# An Arginine-Centred Site on Dihydroneopterin Aldolase

## The arginine and its helix

One arginine stood at the centre of this site, on a helix of dihydroneopterin aldolase from Actinomycetota, an enzyme of folate biosynthesis. Both chains of an antibody Fv met there: the heavy chain (HC) lay along the helix, and the light chain (LC) closed over the arginine from the other side. All structures and outcomes below were computed by a predictive model, and none has been tested at the bench.

Target sequence: MRAPRHRGRRPHRRHAGRGVPPLPPPRGASLARAGRTRHAFARATPAEGGTVSTSRLFLSGIRARGRHGVNPEEKEREQEFVVDLDVEVEVDGDDISSTVDYRTVAETARRAVAEGSYELLETLARAVADAVAALPRVARATAVVHKPRAAGSLGIEGVAAASSSGDDEGR

Starting binder, the first parent sequence: VH: EVQLVESGGGLVQPGGSLRLSCAASGFTISSSYMHWVRQAPGKGLEWVASINVFEGSTYYADSVKGRFTISADTSKNTAYLQMNSLRAEDTAVYYCARLPGLGGHIVDDYWGQGTLVTVSS VL: DIQMTQSPSSLSASVGDRVTITCRASQSVGPYLAWYQQKPGKAPKLLIYSASNLQSGVPSRFSGSRSGTDFTLTISSLQPEDFATYYCQQVLIVDSYTFGQGTKVEIK

Predicted starting complex, target first:
Amino acid sequence: MRAPRHRGRRPHRRHAGRGVPPLPPPRGASLARAGRTRHAFARATPAEGGTVSTSRLFLSGIRARGRHGVNPEEKEREQEFVVDLDVEVEVDGDDISSTVDYRTVAETARRAVAEGSYELLETLARAVADAVAALPRVARATAVVHKPRAAGSLGIEGVAAASSSGDDEGR
Amino acid sequence: EVQLVESGGGLVQPGGSLRLSCAASGFTISSSYMHWVRQAPGKGLEWVASINVFEGSTYYADSVKGRFTISADTSKNTAYLQMNSLRAEDTAVYYCARLPGLGGHIVDDYWGQGTLVTVSS
Amino acid sequence: DIQMTQSPSSLSASVGDRVTITCRASQSVGPYLAWYQQKPGKAPKLLIYSASNLQSGVPSRFSGSRSGTDFTLTISSLQPEDFATYYCQQVLIVDSYTFGQGTKVEIK
Repeated sequence: MRAPRHRGRRPHRRHAGRGVPPLPPPRGASLARAGRTRHAFARATPAEGGTVSTSRLFLSGIRARGRHGVNPEEKEREQEFVVDLDVEVEVDGDDISSTVDYRTVAETARRAVAEGSYELLETLARAVADAVAALPRVARATAVVHKPRAAGSLGIEGVAAASSSGDDEGR
Repeated sequence: EVQLVESGGGLVQPGGSLRLSCAASGFTISSSYMHWVRQAPGKGLEWVASINVFEGSTYYADSVKGRFTISADTSKNTAYLQMNSLRAEDTAVYYCARLPGLGGHIVDDYWGQGTLVTVSS
Repeated sequence: DIQMTQSPSSLSASVGDRVTITCRASQSVGPYLAWYQQKPGKAPKLLIYSASNLQSGVPSRFSGSRSGTDFTLTISSLQPEDFATYYCQQVLIVDSYTFGQGTKVEIK
């Protein structure tokens, strides 16, 4: 029962070809509801016709608490952060063992916020993306981390940083 | 100084129940993940259960799912493990712990001294 | 359900020896693996977090490394206080915080 895997993962290909300069890429859970986790948008677009296809999950409004910031009080006291995730997942047919549990994804993001301490919001966003991208069947994760307390104190509506991790994170 | 102190262990017959407590001092559990880890005599460590005290999410090893319930009372800064339908294979020292997570700069573990649970006729 | 296969189950070594203990995860856990030391009658103590980061207060003779799903704990020059049992634990997957079976390091 354990964790079937899978599969050969299809990397985005960079085929051989070397005398020409490369173009720049473009560029068990008994999970409590997070209260604001949206339904996953699992719309697979099978690109390669192989044994693995991909789809996207969007999780919005994941609330978490952590100690992040440059100020000493931010390193000692928790504050609330809000995380949005755009997660590219590998799906292998209609097998329950190939599905990604969006509750596990949300909890992983909450843990990355709760269990670390970083000075820069973008470093926190990277840590969240890295942790989510490490989960089974996750090919890539983009995390947008909002810091509502900073937004209020600056007199603006939002302060956030984004980071991606996983395959093709540099696109 | 951070301390975790377990209590509530003892001798119990198969099918019986016990409630373990883990009293924390030196930090506030309301913002922590708390864990129970057990070790049968002469054996290795086995993760049992975890709680995200802030959100209330709970997680269990398959061997205890449906029989054990982890909980927390933030007003007493205490985590609990309710153990029902106990079996001989549940005999172990039970540790409560704050374990390293996915963390960056702050990764401190804390373990209690352990409390012995013996399930025997 | 993630299995952590630790080897060897025991080893004998002398003070000054280099000791290497391995742990293999049954699936990827990224770098999210911890190493612990446990002495008889005591709770475990964290040595290494995130595969390779040394916990505060742990001597520099301890180090950790990762290659894919294979993780290694190394003690560069074994000291008398290092005779203990060592455990790995994956900490990425929330419903399977699985430990390895342990490696007992004994005096030769």

Numbering ran sequentially along each chain. The central arginine was target Arg111. The backbones of LC Val91 and Leu92 hydrogen-bonded to it, as did the side chain of LC Tyr97. One helical turn away, target Glu107 took hydrogen bonds with HC Tyr33, Asn52 and Tyr59. HC Leu102 packed against Thr108, Arg111 and Ala112, while its backbone bonded to Glu115.

## Heavy-chain loops along the Glu107 helix

The first variant carried four HC substitutions: phenylalanine 54 to lysine, glutamate 55 to tyrosine, threonine 58 to tyrosine and glycine 104 to leucine. Phe54 had packed on target Arg65 and Glu55 on Arg110. Thr58 had no lasting contact, and the backbone of Gly104 bonded to Tyr118. In this variant, the binder's hold on the target was predicted to be far weaker. The model could not place it reliably, so no new contacts could be read. One likely factor was charge, since Lys54 brought a positive group towards Arg65. The parent sequence stayed as it was.

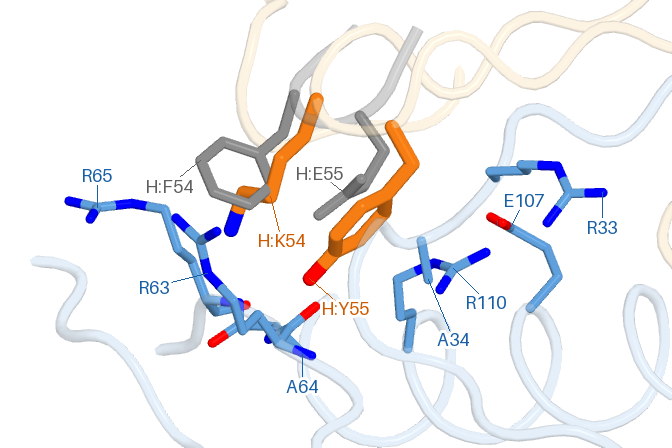
HC glutamate 55 to tyrosine and phenylalanine 54 to lysine, laid onto the earlier pose near target Arg65, Glu107 and Arg110; old side chains are gray, new ones orange and target residues blue. Here and below, any dashes link polar atoms that lie close in one sampled model; a bond that most other predictions lack is treated as absent in the text.

The next variant combined HC serine 31 to valine, serine 57 to glutamine, tyrosine 59 to glycine and glycine 104 to alanine. Ser31 had hydrogen-bonded to target Glu78, and Tyr59 had bonded to and packed on Glu107. Ser57 had only grazed Glu107 and Arg110, and Gly104 held its backbone bond to Tyr118. Swapped into the parent sequence, the four changes were predicted to impair binding severely. Again no pose could be trusted. Glycine has no side chain with which to replace the tyrosine's contacts at Glu107, which may have contributed. None of the four was kept.

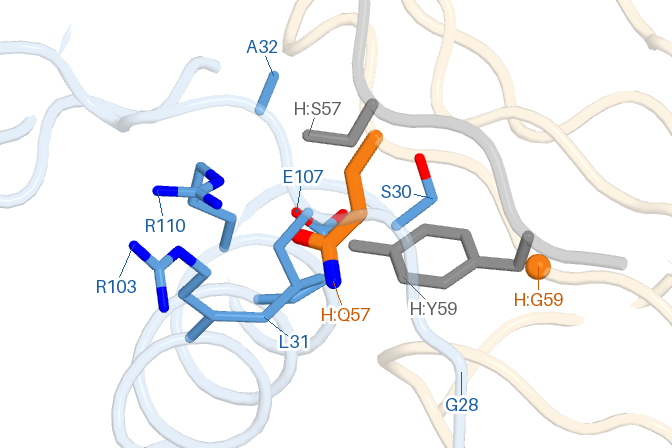
HC serine 57 to glutamine and tyrosine 59 to glycine, laid onto the earlier pose near target Glu107 and Arg110.

A single substitution followed, HC glutamate 55 to asparagine. In the parent sequence this CDR-H2 glutamate packed on target Arg110. Glutamate 55 to asparagine in the binder: predicted to weaken binding to the target greatly. The model offered no dependable placement of Asn55. Asparagine is neutral, so the probable cost was the negative charge beside Arg110. Glu55 remained.

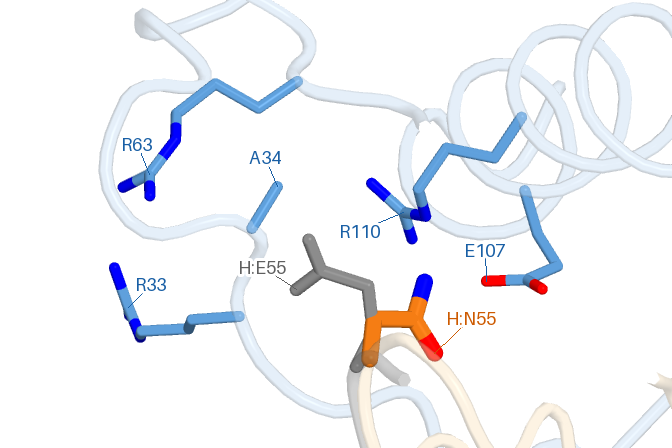
HC glutamate 55 to asparagine, laid onto the earlier pose near target Arg63, Glu107 and Arg110.

Another four-part HC variant joined serine 31 to glycine, tyrosine 33 to tryptophan, leucine 102 to tyrosine and glycine 104 to asparagine. These residues had touched, in turn, target Glu78; Glu107, Arg111 and Glu115; the Thr108 to Ala112 stretch and Glu115; and Tyr118. Together the substitutions were a large predicted loss for binding. The complex had no settled geometry to inspect. Tyr102 was bulkier and more polar than the leucine that had lain against Ala112, which may have hurt, but the four effects could not be separated. The parent sequence was unchanged.

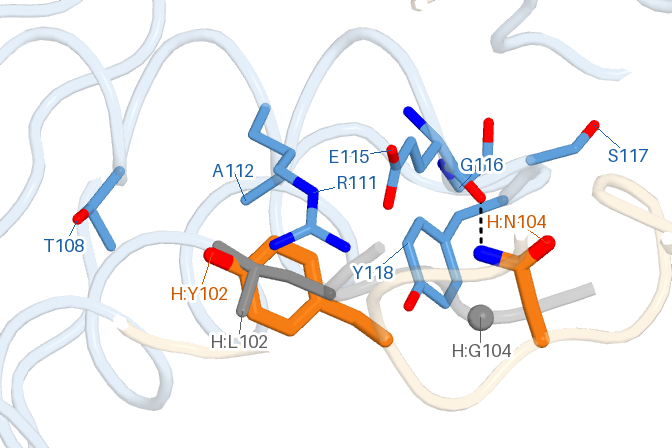
HC leucine 102 to tyrosine and glycine 104 to asparagine, near target Arg111, Ala112, Glu115 and Tyr118.

## The CDR-H3 tip and the light-chain edge

Attention moved to HC isoleucine 106 to lysine, a lone substitution at the tip of CDR-H3. Ile106 had packed on target Ser117. Swapping in lysine was predicted to leave the binder a stronger binder of the target. Lys106 made no lasting contact itself, but the pose shifted and LC Gln27 came to pack on Pro136. Isoleucine is greasy and Ser117 polar, so little may have been lost in giving up that contact. Lys106 entered the parent sequence.

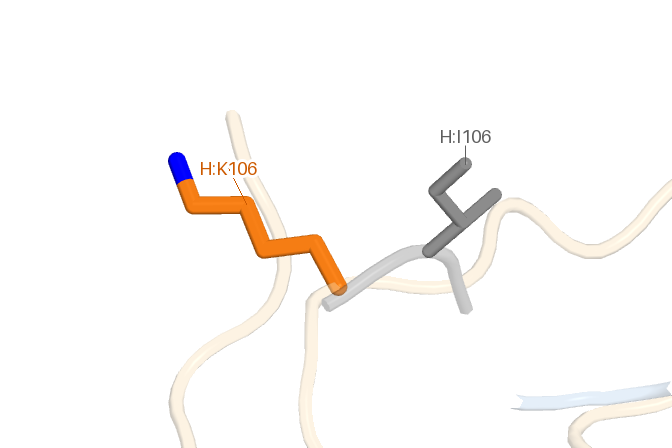
HC isoleucine 106 to lysine, with the old binder laid onto the new pose; no target residue lies close enough to be drawn.

On the light chain, serine 28 to glutamate was tried alone. Ser28, in CDR-L1, had lain at the margin of target Ala134 and Pro136. In this variant, the binder's hold on the target was predicted to be much weaker. No trustworthy pose emerged. A plausible reason was that glutamate set a charge beside nonpolar residues that could not pair with it. Ser28 was retained.

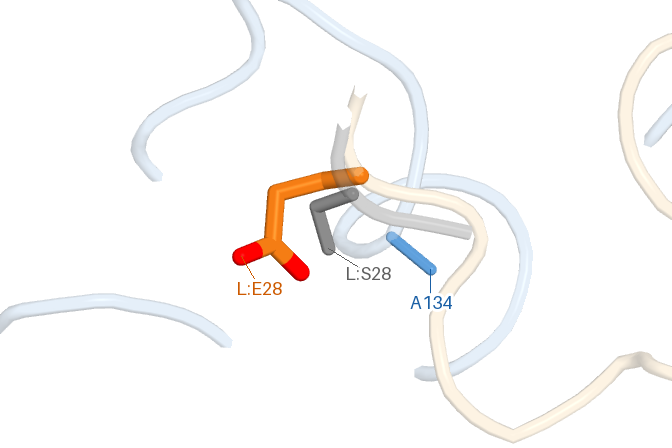
LC serine 28 to glutamate, laid onto the earlier pose near target Ala134.

Four substitutions then came together: HC serine 31 to glutamate, HC phenylalanine 54 to tyrosine, HC leucine 102 to glutamate and LC tyrosine 97 to aspartate. Ser31 had bonded to target Glu78, and Phe54 had packed on Arg65. Leu102 had packed on Arg111 and Ala112 with its backbone bonded to Glu115, and Tyr97 had bonded to and packed on Arg111. Put into the parent sequence, the set was predicted to damage binding badly. Its placement was too uncertain to interpret. Glu31 and Glu102 both brought negative charge towards target glutamates, a likely source of repulsion. Nothing was carried forward.

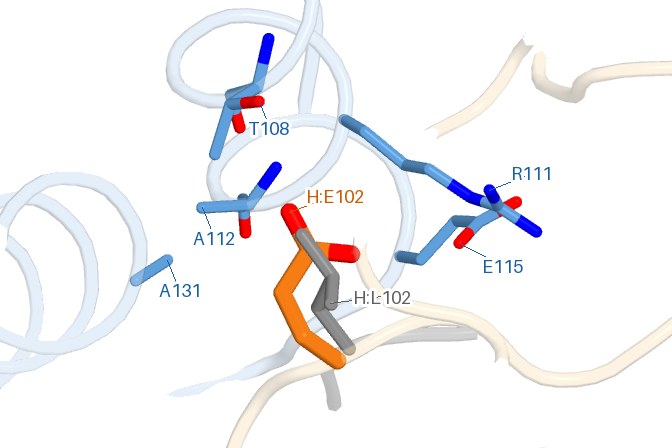
HC leucine 102 to glutamate, near target Thr108, Arg111, Ala112 and Glu115.

LC tyrosine 97 to aspartate was next examined by itself, against the same hydrogen bond and packing at target Arg111. Tyrosine 97 to aspartate in the binder: predicted to leave binding about as it was. Asp97 had no steady contact, the pose shifted, and the packing of LC Gln27 on Pro136 and LC Val94 on Arg111 disappeared. These losses did not explain the level result. They did suggest that Asp97 alone was not behind the previous variant's failure. Tyr97 stayed in the parent sequence.

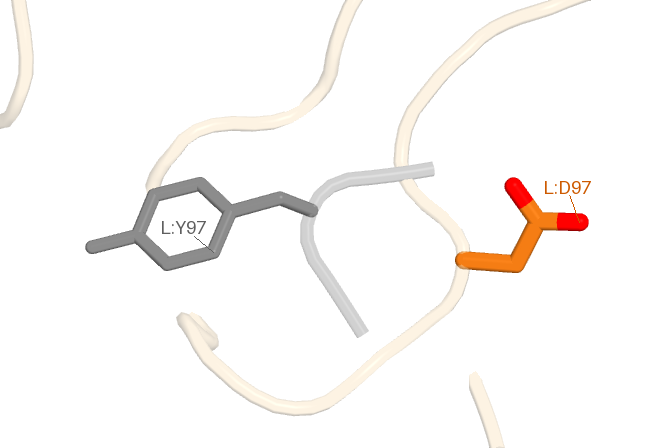
LC tyrosine 97 to aspartate, with the old binder laid onto the new pose; no target residue lies close enough to be drawn.

Two neighbours at the CDR-H3 tip changed together: HC histidine 105 to glycine and HC lysine 106 to aspartate. The His105 side chain had hydrogen-bonded to the backbone of target Ser117, while Lys106 had touched nothing steadily. The pair was a predicted gain for binding. Neither new residue made a lasting contact, and LC Gln27 and Tyr97 lost their packing on Pro136 and Arg111. The contacts therefore did not account for the gain, and the two effects remained unseparated. Gly105 and Asp106 joined the parent sequence.

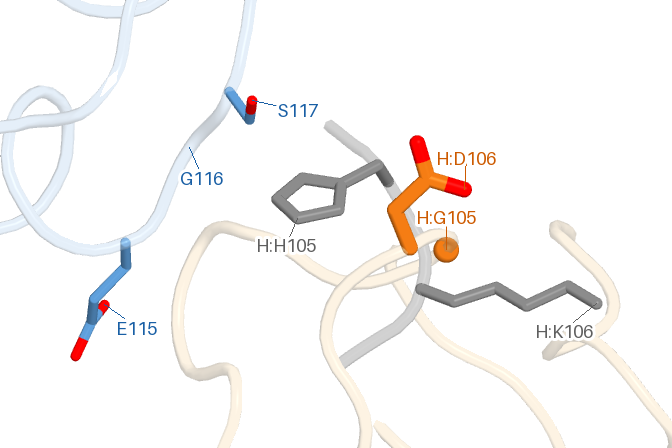
HC histidine 105 to glycine and lysine 106 to aspartate, near target Glu115, Gly116 and Ser117.

## The outer edges of both chains

A broader variant held HC phenylalanine 54 to tyrosine, HC leucine 99 to arginine, LC glutamine 27 to tyrosine and LC serine 28 to isoleucine. Phe54 packed on target Arg65; the other three only skirted Glu115, Pro136 and Ala134 respectively. Swapping in all four was predicted to leave the binder a weaker binder of the target. Tyr54 now packed on Arg63, Arg65 and Glu80 and hydrogen-bonded to Glu80, while Tyr27 and Ile28 packed on Pro136. Arg99 found no steady partner. The pose differed from the parent's, so the added contacts may have come at the expense of the overall fit. All four were dropped.

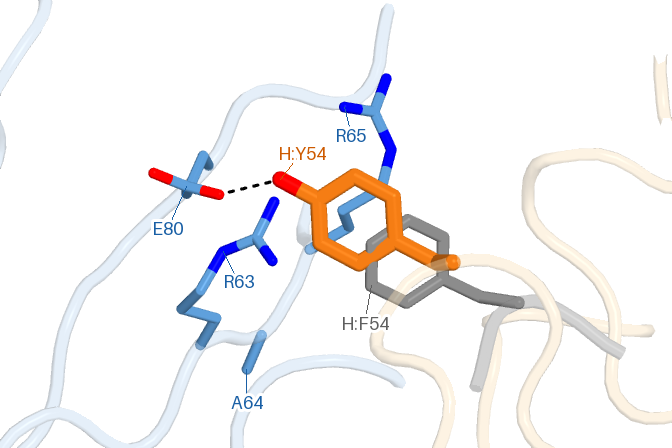
HC phenylalanine 54 to tyrosine, near target Arg63, Arg65 and Glu80.

HC glycine 104 to serine tested that CDR-H3 position alone. In the current parent sequence Gly104 lay only marginally near target Glu115. In this variant, the binder's hold on the target was predicted to be weaker. Ser104 did pack on Tyr118, yet the extra contact brought no benefit. Perhaps even a small side chain was too much where glycine had none. Gly104 was kept.

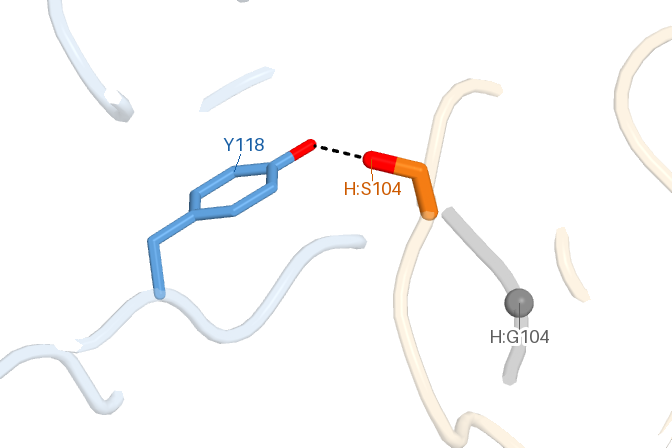
HC glycine 104 to serine, with the old binder laid onto the new pose near target Tyr118.

LC glutamine 27 to tryptophan was also a single substitution, at a residue that only brushed target Pro136. Swapped into the parent sequence, it was predicted to impair binding. Trp27 settled on nothing. The pose shifted, and the backbone of HC Gly104 gained a hydrogen bond with the backbone of Ser117. Tryptophan's size may have been awkward at this edge. Gln27 stayed.

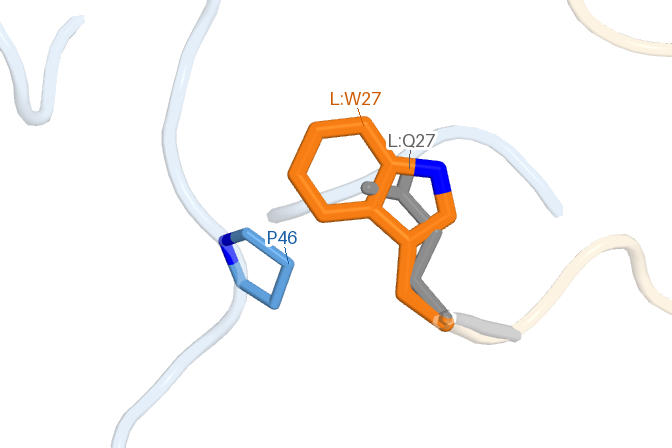
LC glutamine 27 to tryptophan, with the old binder laid onto the new pose near target Pro46.

One substitution from each chain followed: HC asparagine 52 to lysine and LC leucine 92 to methionine. Asn52 had hydrogen-bonded to target Glu107. Leu92 had packed on Ala134 and Leu135, with its backbone bonded to Arg111. Asparagine 52 to lysine with leucine 92 to methionine in the binder: predicted to weaken binding to the target drastically. No pose was reliable. Lysine's charge should have suited Glu107, so simple charge matching did not explain the loss, nor could it be assigned to either residue. Both originals remained.

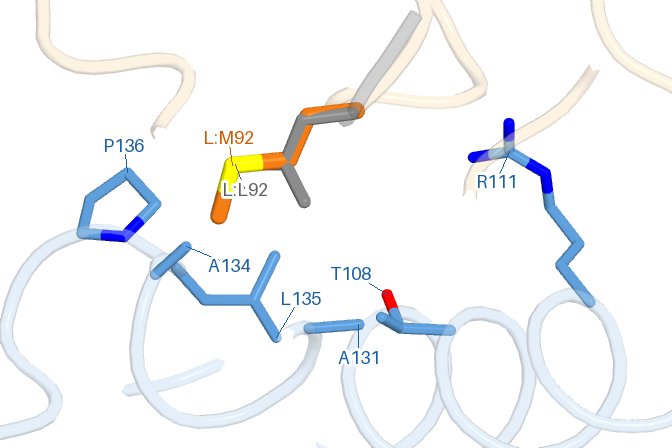
LC leucine 92 to methionine, laid onto the earlier pose near target Arg111, Ala134, Leu135 and Pro136.

Another variant combined HC serine 31 to glycine, HC phenylalanine 54 to tryptophan, LC isoleucine 93 to leucine and LC valine 94 to isoleucine. Ser31 had bonded to target Glu78, Phe54 had packed on Arg65, Ile93 had only skimmed Arg111, Leu135 and Pro136, and Val94 had packed on Arg111. The combination was a predicted gain for binding. Gly31 kept only a marginal touch at Glu78 and Ala114, Trp54 packed on both Arg63 and Arg65, Leu93 packed on Pro136, and Ile94 stayed on Arg111. Trp54's broad aromatic surface may have helped, though Tyr54 had reached the same arginines in a losing set. All four were carried forward.

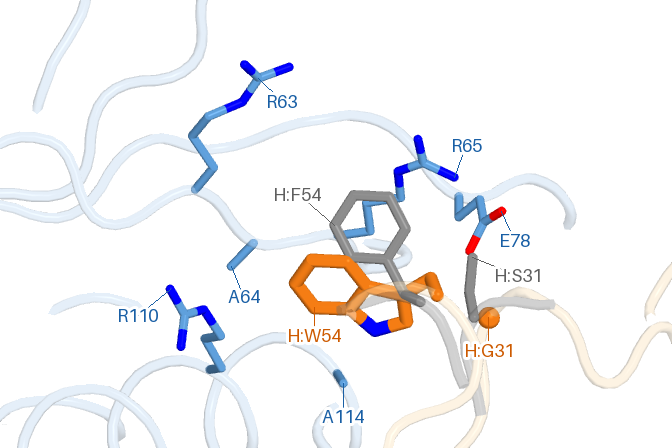
HC phenylalanine 54 to tryptophan and serine 31 to glycine, near target Arg63, Arg65, Glu78 and Ala114.

## The assembled interface

This last parent sequence was the overall best, with a large predicted improvement over the start. It carried HC Gly31, Trp54, Gly105 and Asp106, and LC Leu93 and Ile94.

Final binder: VH: EVQLVESGGGLVQPGGSLRLSCAASGFTISGSYMHWVRQAPGKGLEWVASINVWEGSTYYADSVKGRFTISADTSKNTAYLQMNSLRAEDTAVYYCARLPGLGGGDVDDYWGQGTLVTVSS VL: DIQMTQSPSSLSASVGDRVTITCRASQSVGPYLAWYQQKPGKAPKLLIYSASNLQSGVPSRFSGSRSGTDFTLTISSLQPEDFATYYCQQVLLIDSYTFGQGTKVEIK

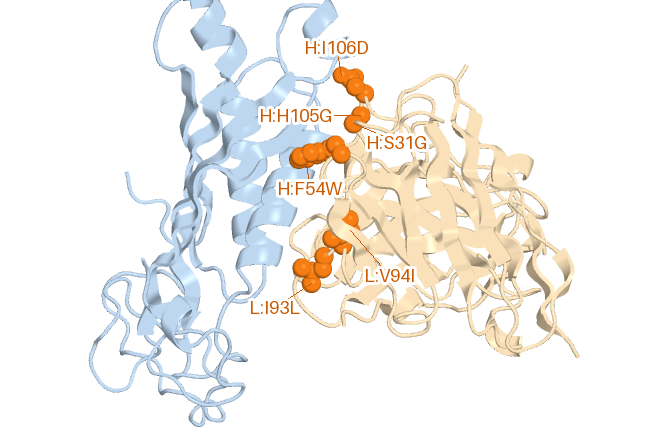
The whole final complex, with the target in pale blue, the binder in pale orange and the side chains that differ from the start as orange spheres.

## What this target wants from a binder

The predictions favored polar side chains around target Glu107: HC Tyr33, Asn52 and Tyr59 all hydrogen-bonded to it in the final model. Replacements at each failed, but always in company, so their separate worth is unproven. The clearest heavy-chain requirement was Glu55 beside Arg110, where asparagine alone caused a large predicted loss.

At HC 54, a large aromatic residue over Arg63 and Arg65 was favored, with tryptophan present in the best design; lysine appeared only in a failed group. Leu102 suited the surface of Arg111 and Ala112, and both its polar replacements sat in failed groups. Gly104 is best left bare, since serine alone weakened the prediction. The neighbouring tip, HC 105 and 106, needed no lasting contact, and glycine with aspartate was favored there.

On the light chain, the backbones of Val91 and Leu92 held Arg111, the side chain of Tyr32 hydrogen-bonded to the backbone of Ala131, and greasy residues at 92, 93 and 94 covered Leu135, Pro136 and Arg111. Tyr97 bonded to Arg111, yet aspartate there cost little in the prediction. The predictions advise against a negative charge at LC 28 and against tryptophan at LC 27. More broadly, an added contact was no guarantee of a better binder: several variants gained contacts and still ranked lower.